Editing a nanobody against an Aliiroseovarius flavin reductase family protein

The target, a flavin reductase family protein from Aliiroseovarius, had this sequence: MFYEPKNGHGLPHNPFNALIVPRPIAWISTRGSDGSDNLAPYSFFNGAAYEPPQVMFASTSGKGDRKLGKDTLDNINANGVFCIHMVGDTLTDAMNLTSGSYPRDVDEIALADLERVECNTIAAARLPAAPAALECKLTRITRLPGDENLVCFGEVTGIHLHDDCMVDGMFDITLARPLARLGYRDYTVVTDKFTLNRPGE

The starting nanobody, numbered sequentially along the chain, was: DVQLQASGGGSVQAGGSLRLSCVASQNIVDEYVFGWYRQVPGSQRERVALIYEDLIEYAGSVEGRFTISRDNAKNSIYLQMNNLKPEDSAVYYCRAFRSKKYWGQGTQVTVSS

The predicted pose of the binder on its target:
Amino acid sequence: MFYEPKNGHGLPHNPFNALIVPRPIAWISTRGSDGSDNLAPYSFFNGAAYEPPQVMFASTSGKGDRKLGKDTLDNINANGVFCIHMVGDTLTDAMNLTSGSYPRDVDEIALADLERVECNTIAAARLPAAPAALECKLTRITRLPGDENLVCFGEVTGIHLHDDCMVDGMFDITLARPLARLGYRDYTVVTDKFTLNRPGE
Amino acid sequence: DVQLQASGGGSVQAGGSLRLSCVASQNIVDEYVFGWYRQVPGSQRERVALIYEDLIEYAGSVEGRFTISRDNAKNSIYLQMNNLKPEDSAVYYCRAFRSKKYWGQGTQVTVSS
Repeated sequence: MFYEPKNGHGLPHNPFNALIVPRPIAWISTRGSDGSDNLAPYSFFNGAAYEPPQVMFASTSGKGDRKLGKDTLDNINANGVFCIHMVGDTLTDAMNLTSGSYPRDVDEIALADLERVECNTIAAARLPAAPAALECKLTRITRLPGDENLVCFGEVTGIHLHDDCMVDGMFDITLARPLARLGYRDYTVVTDKFTLNRPGE
Repeated sequence: DVQLQASGGGSVQAGGSLRLSCVASQNIVDEYVFGWYRQVPGSQRERVALIYEDLIEYAGSVEGRFTISRDNAKNSIYLQMNNLKPEDSAVYYCRAFRSKKYWGQGTQVTVSS
């Protein structure tokens, strides 16, 4: 079938996000000006540049995600930092719990019974249970067309690699077993990989 | 401060059912995140179920067998436990959480083979 988004899809559910898969998940901790911690997951997330290392994630107006994005972005606007965690598969239930809409005074790290430590380069919490973490400083927030579509860019100032995921000096994603978002309500776990060499390499 | 009174524990054979109750001393059932936790001696407490408004979450080990519910008029949270297994034997605690945590006293559940 074919459709133009401006005319609607004519299906029971919007398939758009089902085509942009598998999406990495940024499990983002932030801190308010009052010292309170917040934790929420984002699947509009990717690397943006290599040198210096930079990332981007988006807060969109869909689904009721507006409340989650508002708390995260309010904190980032207040102190200019955030920490991104990789969600290992043993953290599935905790990650899903933090995606709920709670009052702002609910600390999602405590709600999910997660241990926390301080980041090394930024004033934010880090989850030592995560297979990897990226400490980030805000570089830019860009507004996209539509209602409250914001893209947050960050420079990575610190990188945590869990030792249990290291094999021969390489970070082995199959040991980290991260969740990735699929379409609708679906997720997958990265359990396998294979290698391709570019032609002429 | 909020006081939570958990009750309804007991002994049952595998495959049986129990219903736990948690009564709050204040009318906070629709304002706080409520949950049931369980603990086997020598282990950490583990989350069994959480409820907040329409949000309900279960641990994978109990999904399909346990049901959390609330009754705002009675300031109460319930855990209906069906098809109980020996692995479900533990002390069960209710918790109210928002900016502060409040724990109930434990109620023992024992499931025999």

All structures and effects here were computed rather than measured, by comparing how favorable the predicted interfaces looked.

The first trial changed the binder's Tyr52 to Phe, in CDR2, and was predicted to be tolerated. The edit kept the aromatic ring and removed only its hydroxyl. Neither version settled into a reliable position on the target, so there were no contacts to compare. The starting design remained the baseline.

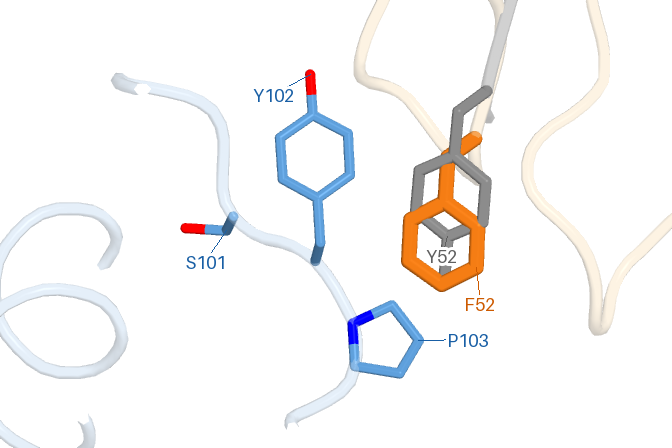
Binder Tyr52 to Phe with target Ser101, Tyr102 and Pro103, showing the old side chain in gray, the new one in orange and the target's residues in blue. Here and below, any dashes link polar atoms that lie close in one sampled model; some don't hold up in repeat predictions, and the text doesn't count them.

Arg98 to Lys, in CDR3, was predicted to weaken binding and was dropped. Both residues are positive, so the flat guanidinium group of arginine, with its several hydrogen-bond donors, may have mattered beyond its charge. The binder's placement was still too uncertain to check that.

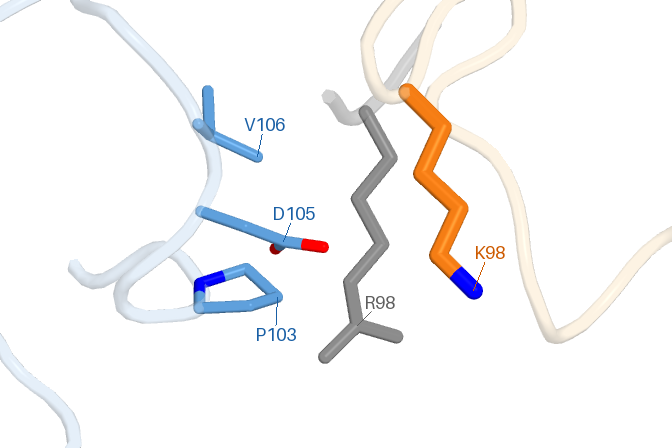
Binder Arg98 to Lys with target Pro103, Asp105 and Val106.

With Leu55 to Met, in CDR2, computed binding stayed about level. One hydrophobic side chain replaced another of similar size, the complex remained poorly defined, and the baseline kept its leucine.

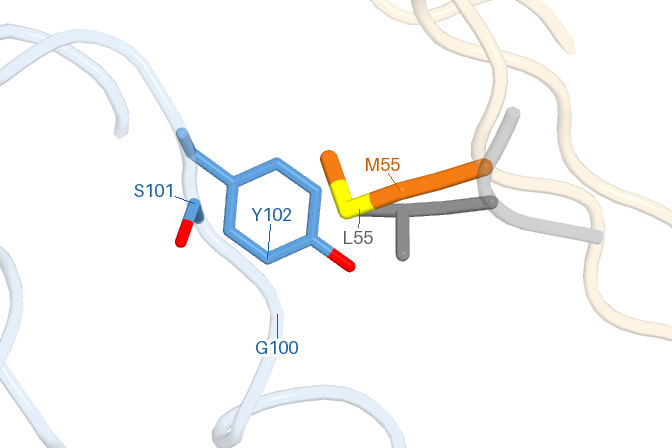
Binder Leu55 to Met with target Gly100, Ser101 and Tyr102.

The next trial paired Lys100 to Pro with Lys101 to Ser in CDR3, and the predicted effect was negative. The edits removed two positive charges and constrained the loop's backbone with a proline. Either could have hurt, but with no trustworthy structure and no single edits to compare, the cause stayed open. Both lysines were retained.

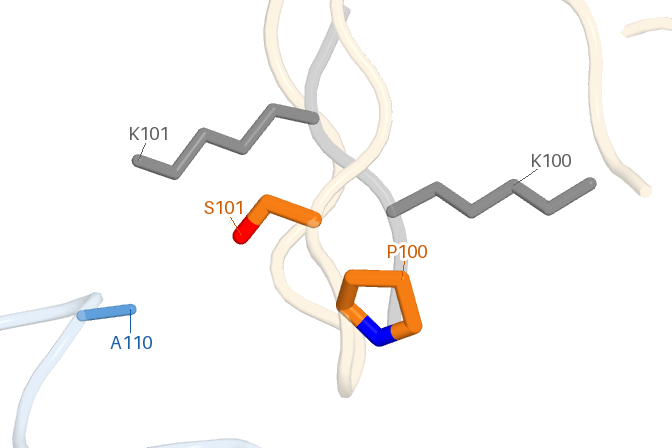
Binder Lys100 to Pro and Lys101 to Ser with target Ala110.

Tyr52 to Val made computed binding go down, and it was set aside. Valine is short and branches close to the backbone, so it offers much less reach and surface than a ring. That was a plausible cause, although neither model placed the binder dependably.

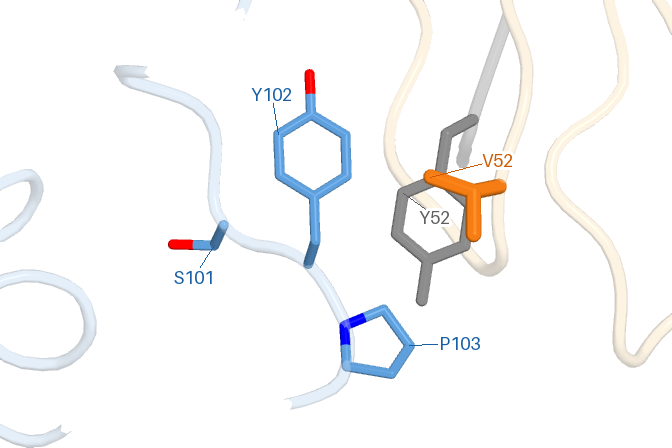
Binder Tyr52 to Val with target Ser101, Tyr102 and Pro103.

Tyr52 to Leu was predicted to be damaging as well, and the tyrosine stayed. Again no contacts could be read, but the series was informative. Phenylalanine had substituted for tyrosine while two aliphatic residues had not, suggesting that this position needed a flat aromatic ring more than a hydroxyl or hydrophobicity alone.

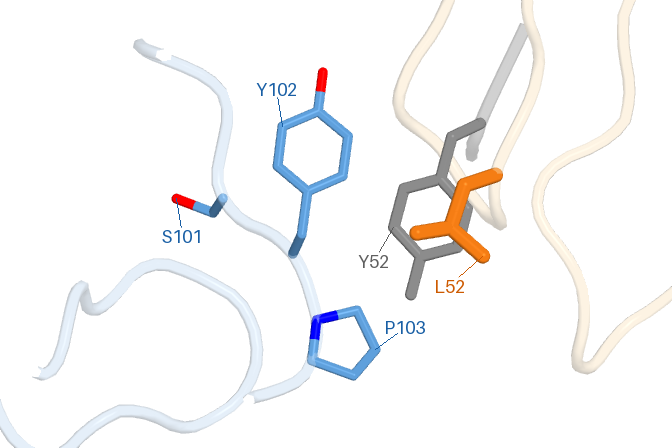
Binder Tyr52 to Leu with target Ser101, Tyr102 and Pro103.

Leu50 to Phe in CDR2, together with Arg95 to Tyr and Ser99 to Phe in CDR3, was predicted to weaken binding. The set added three bulky rings and removed a positive charge without producing a well-defined complex. No single edit could be blamed, and none was kept.

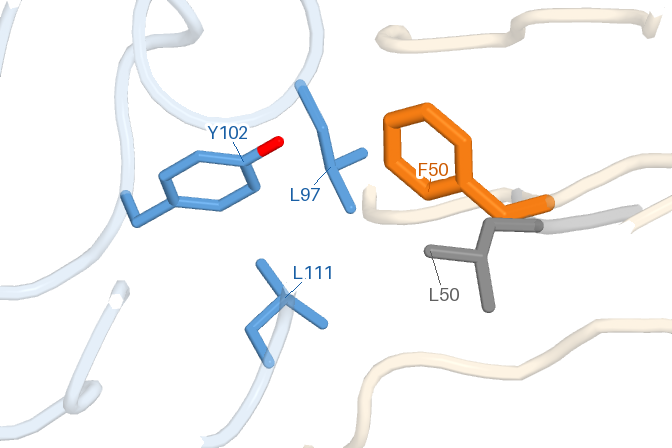
Binder Leu50 to Phe with target Leu97, Tyr102 and Leu111.

For Leu55 to Gln combined with Ser99 to Arg, the predicted effect was positive. The binder now took up a definite position on a target loop. Its Gln55 lay against the target's Gly100 and Ser101 and hydrogen-bonded to the Ser101 backbone, while its Arg99 rested against the target's Asp105. An amide can satisfy exposed backbone groups as leucine and methionine cannot, and a positive side chain suits an acidic neighbor. Either edit or both could have been responsible, and the pair became the baseline.

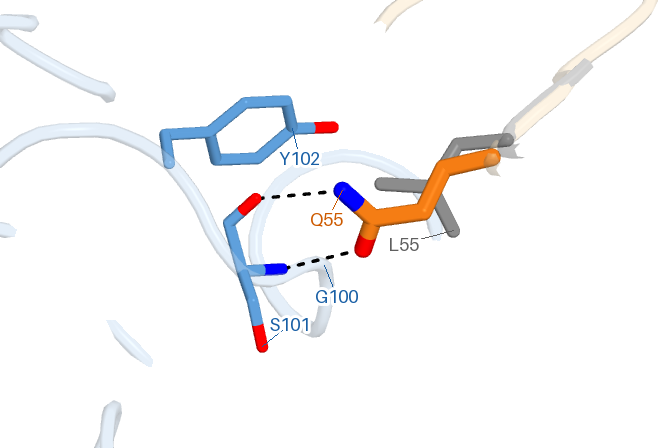
Binder Leu55 to Gln with target Gly100, Ser101 and Tyr102.

Leu50 to Met was predicted to strengthen binding and was carried forward. Both side chains touched the same helical residues of the target, Leu97 and Leu111, so the partners at this position did not explain the gain. Elsewhere, the binder's Arg95 acquired a hydrogen bond to the backbone of Leu111. The flexible, unbranched methionine may have let the surfaces settle together a little differently.

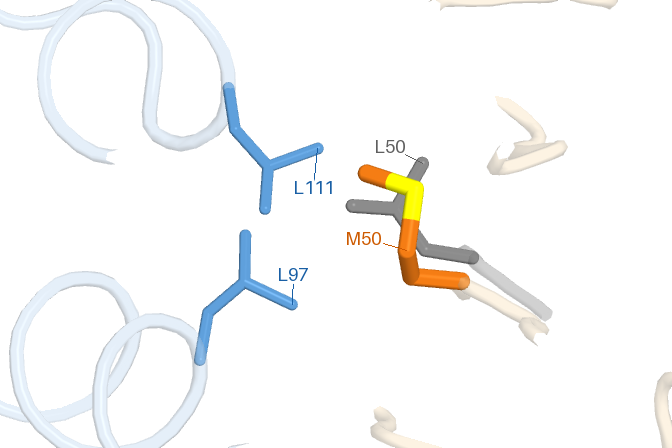
Binder Leu50 to Met with target Leu97 and Leu111.

Computed binding fell sharply with Arg98 to Trp. In the baseline, Arg98 lay along the target's Pro103 and Asp105 and formed a salt bridge with the aspartate. With tryptophan, the binder no longer had a reliable placement at all. Since even lysine had fallen short in the starting design, the position probably depended on arginine's particular combination of reach, shape and charge. Arg98 was retained.

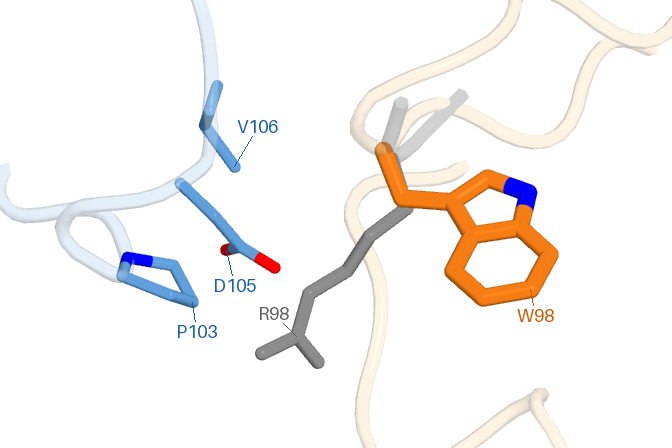
Binder Arg98 to Trp with target Pro103, Asp105 and Val106.

Glu57 to His, in CDR2, was predicted to be advantageous. The glutamate had touched the target's Asn96 and Leu97 and hydrogen-bonded to Asn96, but it also held a negative charge close to the target's Asp93. Histidine kept only the Leu97 contact. Relief from the repulsion apparently outweighed the lost hydrogen bond, so a residue with fewer contacts entered the baseline.

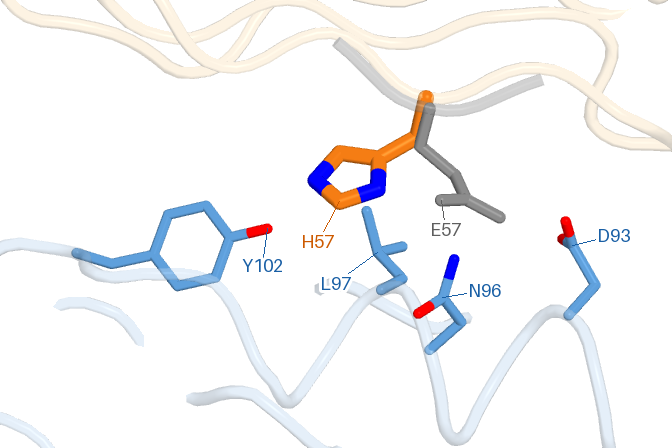
Binder Glu57 to His with target Asp93, Asn96, Leu97 and Tyr102.

Phe97 to Ala, in CDR3, was predicted to weaken binding severely and was discarded. The ring had nestled against the target's Val106, Ala110 and Leu111, a hydrophobic patch where a loop meets a helix, whereas alanine only grazed Leu111. The binder's Arg99 also lost its contact with Asp105, including the salt bridge it made in the baseline. The ring therefore seemed both to cover the patch and to help hold the rest of CDR3 in place.

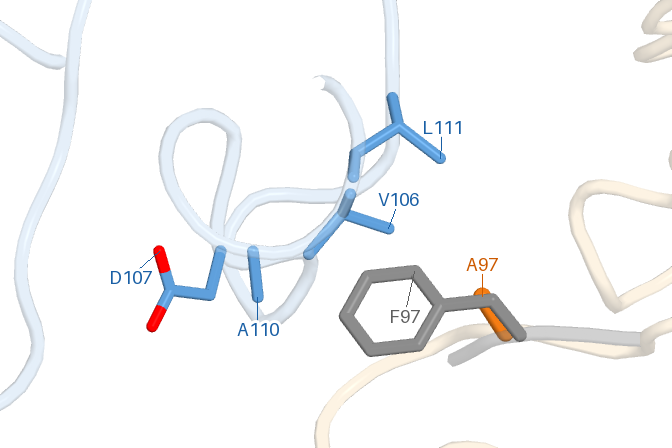
Binder Phe97 to Ala with target Val106, Asp107, Ala110 and Leu111.

Computed binding went up when Asp30 to Gly in CDR1, Tyr58 to Arg in CDR2 and Phe97 to Tyr were made together, and all three were kept. Tyr97 preserved the ring's hydrophobic contacts and added a hydrogen bond to the backbone of the target's Asp107. Position 30 had no consistent contact in either form, and position 58 only brushed the target's Asp93 before and after. Meanwhile the binder's His57 gained a hydrogen bond to Asp93, and its Met50 lost touch with Leu111. The tyrosine offered the most direct explanation, but the other two edits made the binder more positive, which could also suit this acidic site. The credit could not be divided.

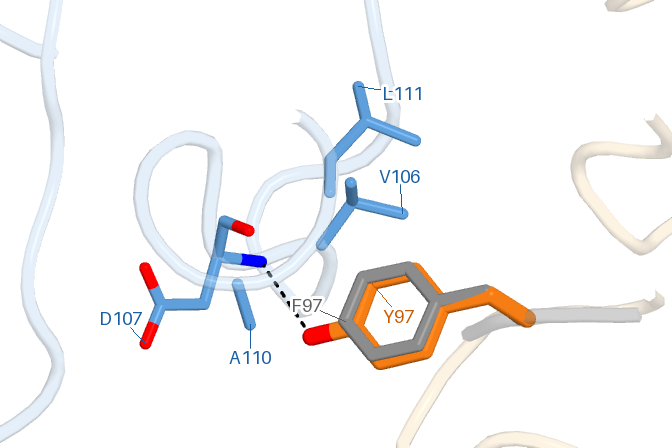
Binder Phe97 to Tyr with target Val106, Asp107, Ala110 and Leu111.

Gln55 to Leu with Tyr97 to Ala had a strongly negative predicted effect, and the baseline stood. Leu55 still met the target's Gly100 and Ser101 and also reached Tyr102, but it could not make the backbone hydrogen bond. Ala97 gave up Val106, Ala110 and the bond to Asp107, keeping only a marginal touch on Leu111, although the binder's Met50 regained contact with that leucine. Alanine at 97 had already been very costly alone, so it may have accounted for much of the drop, leaving the cost of Leu55 unknown.

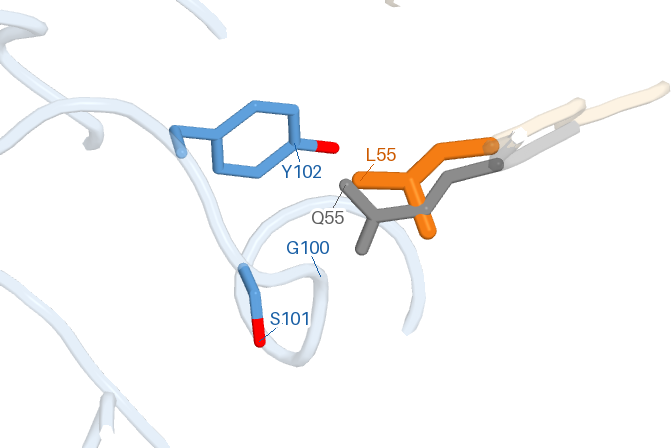
Binder Gln55 to Leu with target Gly100, Ser101 and Tyr102.

Arg99 to Lys left computed binding essentially unchanged. Lysine stayed against the target's Asp105 but did not form arginine's salt bridge. A long, positive side chain nearby seemed to be enough here, in contrast to position 98. The baseline kept Arg99.

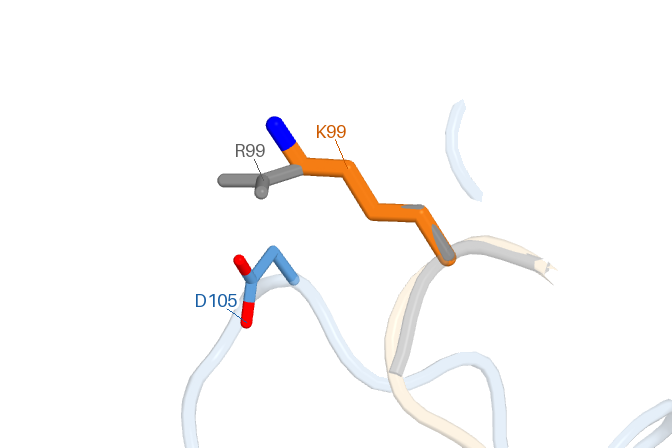
Binder Arg99 to Lys with target Asp105.

The best design overall carried Asp30 to Gly, Leu50 to Met, Leu55 to Gln, Glu57 to His, Tyr58 to Arg, Phe97 to Tyr and Ser99 to Arg. It had a confidently modelled interface and was predicted to bind far better than the starting nanobody.

Its sequence was: DVQLQASGGGSVQAGGSLRLSCVASQNIVGEYVFGWYRQVPGSQRERVAMIYEDQIHRAGSVEGRFTISRDNAKNSIYLQMNNLKPEDSAVYYCRAYRRKKYWGQGTQVTVSS

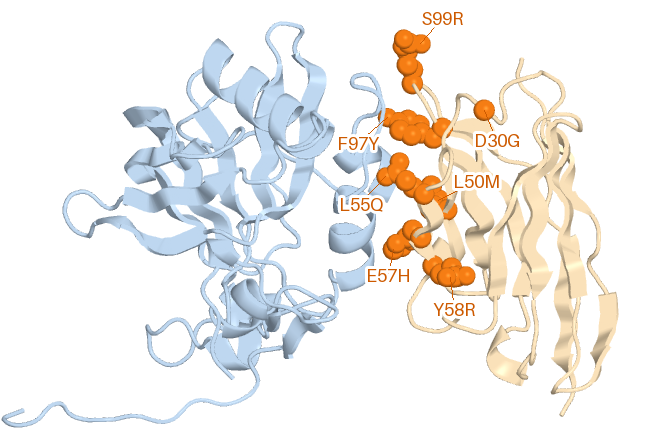
The final complex, with the target in pale blue, the binder in pale orange and the side chains that differ from the start as orange spheres.

For this target, the predictions favored a binder that covered its hydrophobic patches and met its aspartates with positive or hydrogen-bonding groups. The clearest preferences were an aromatic ring at binder position 97, over the target's Val106, Ala110 and Leu111, and arginine at 98, paired with Asp105. Position 52 also favored a ring, which in the final model lay against the target's Tyr102 and Pro103. Methionine was preferred at 50 and histidine at 57, both beside the target's Leu97, while arginine or lysine served at 99. Gln55 and Tyr97 each bonded to target backbone, though neither edit was tested alone.

Several unchanged binder residues completed the modelled interface. Arg47, Arg95 and Lys101 formed salt bridges with the target's Asp113, and Arg47 made another with Asp93. Framework Tyr37 hydrogen-bonded to Asp113, and Val33 touched the target's Tyr102 and Leu111. The predictions argued against a negative charge at 57 near Asp93, valine or leucine at 52, lysine or tryptophan at 98, and shrinking the ring at 97 to alanine.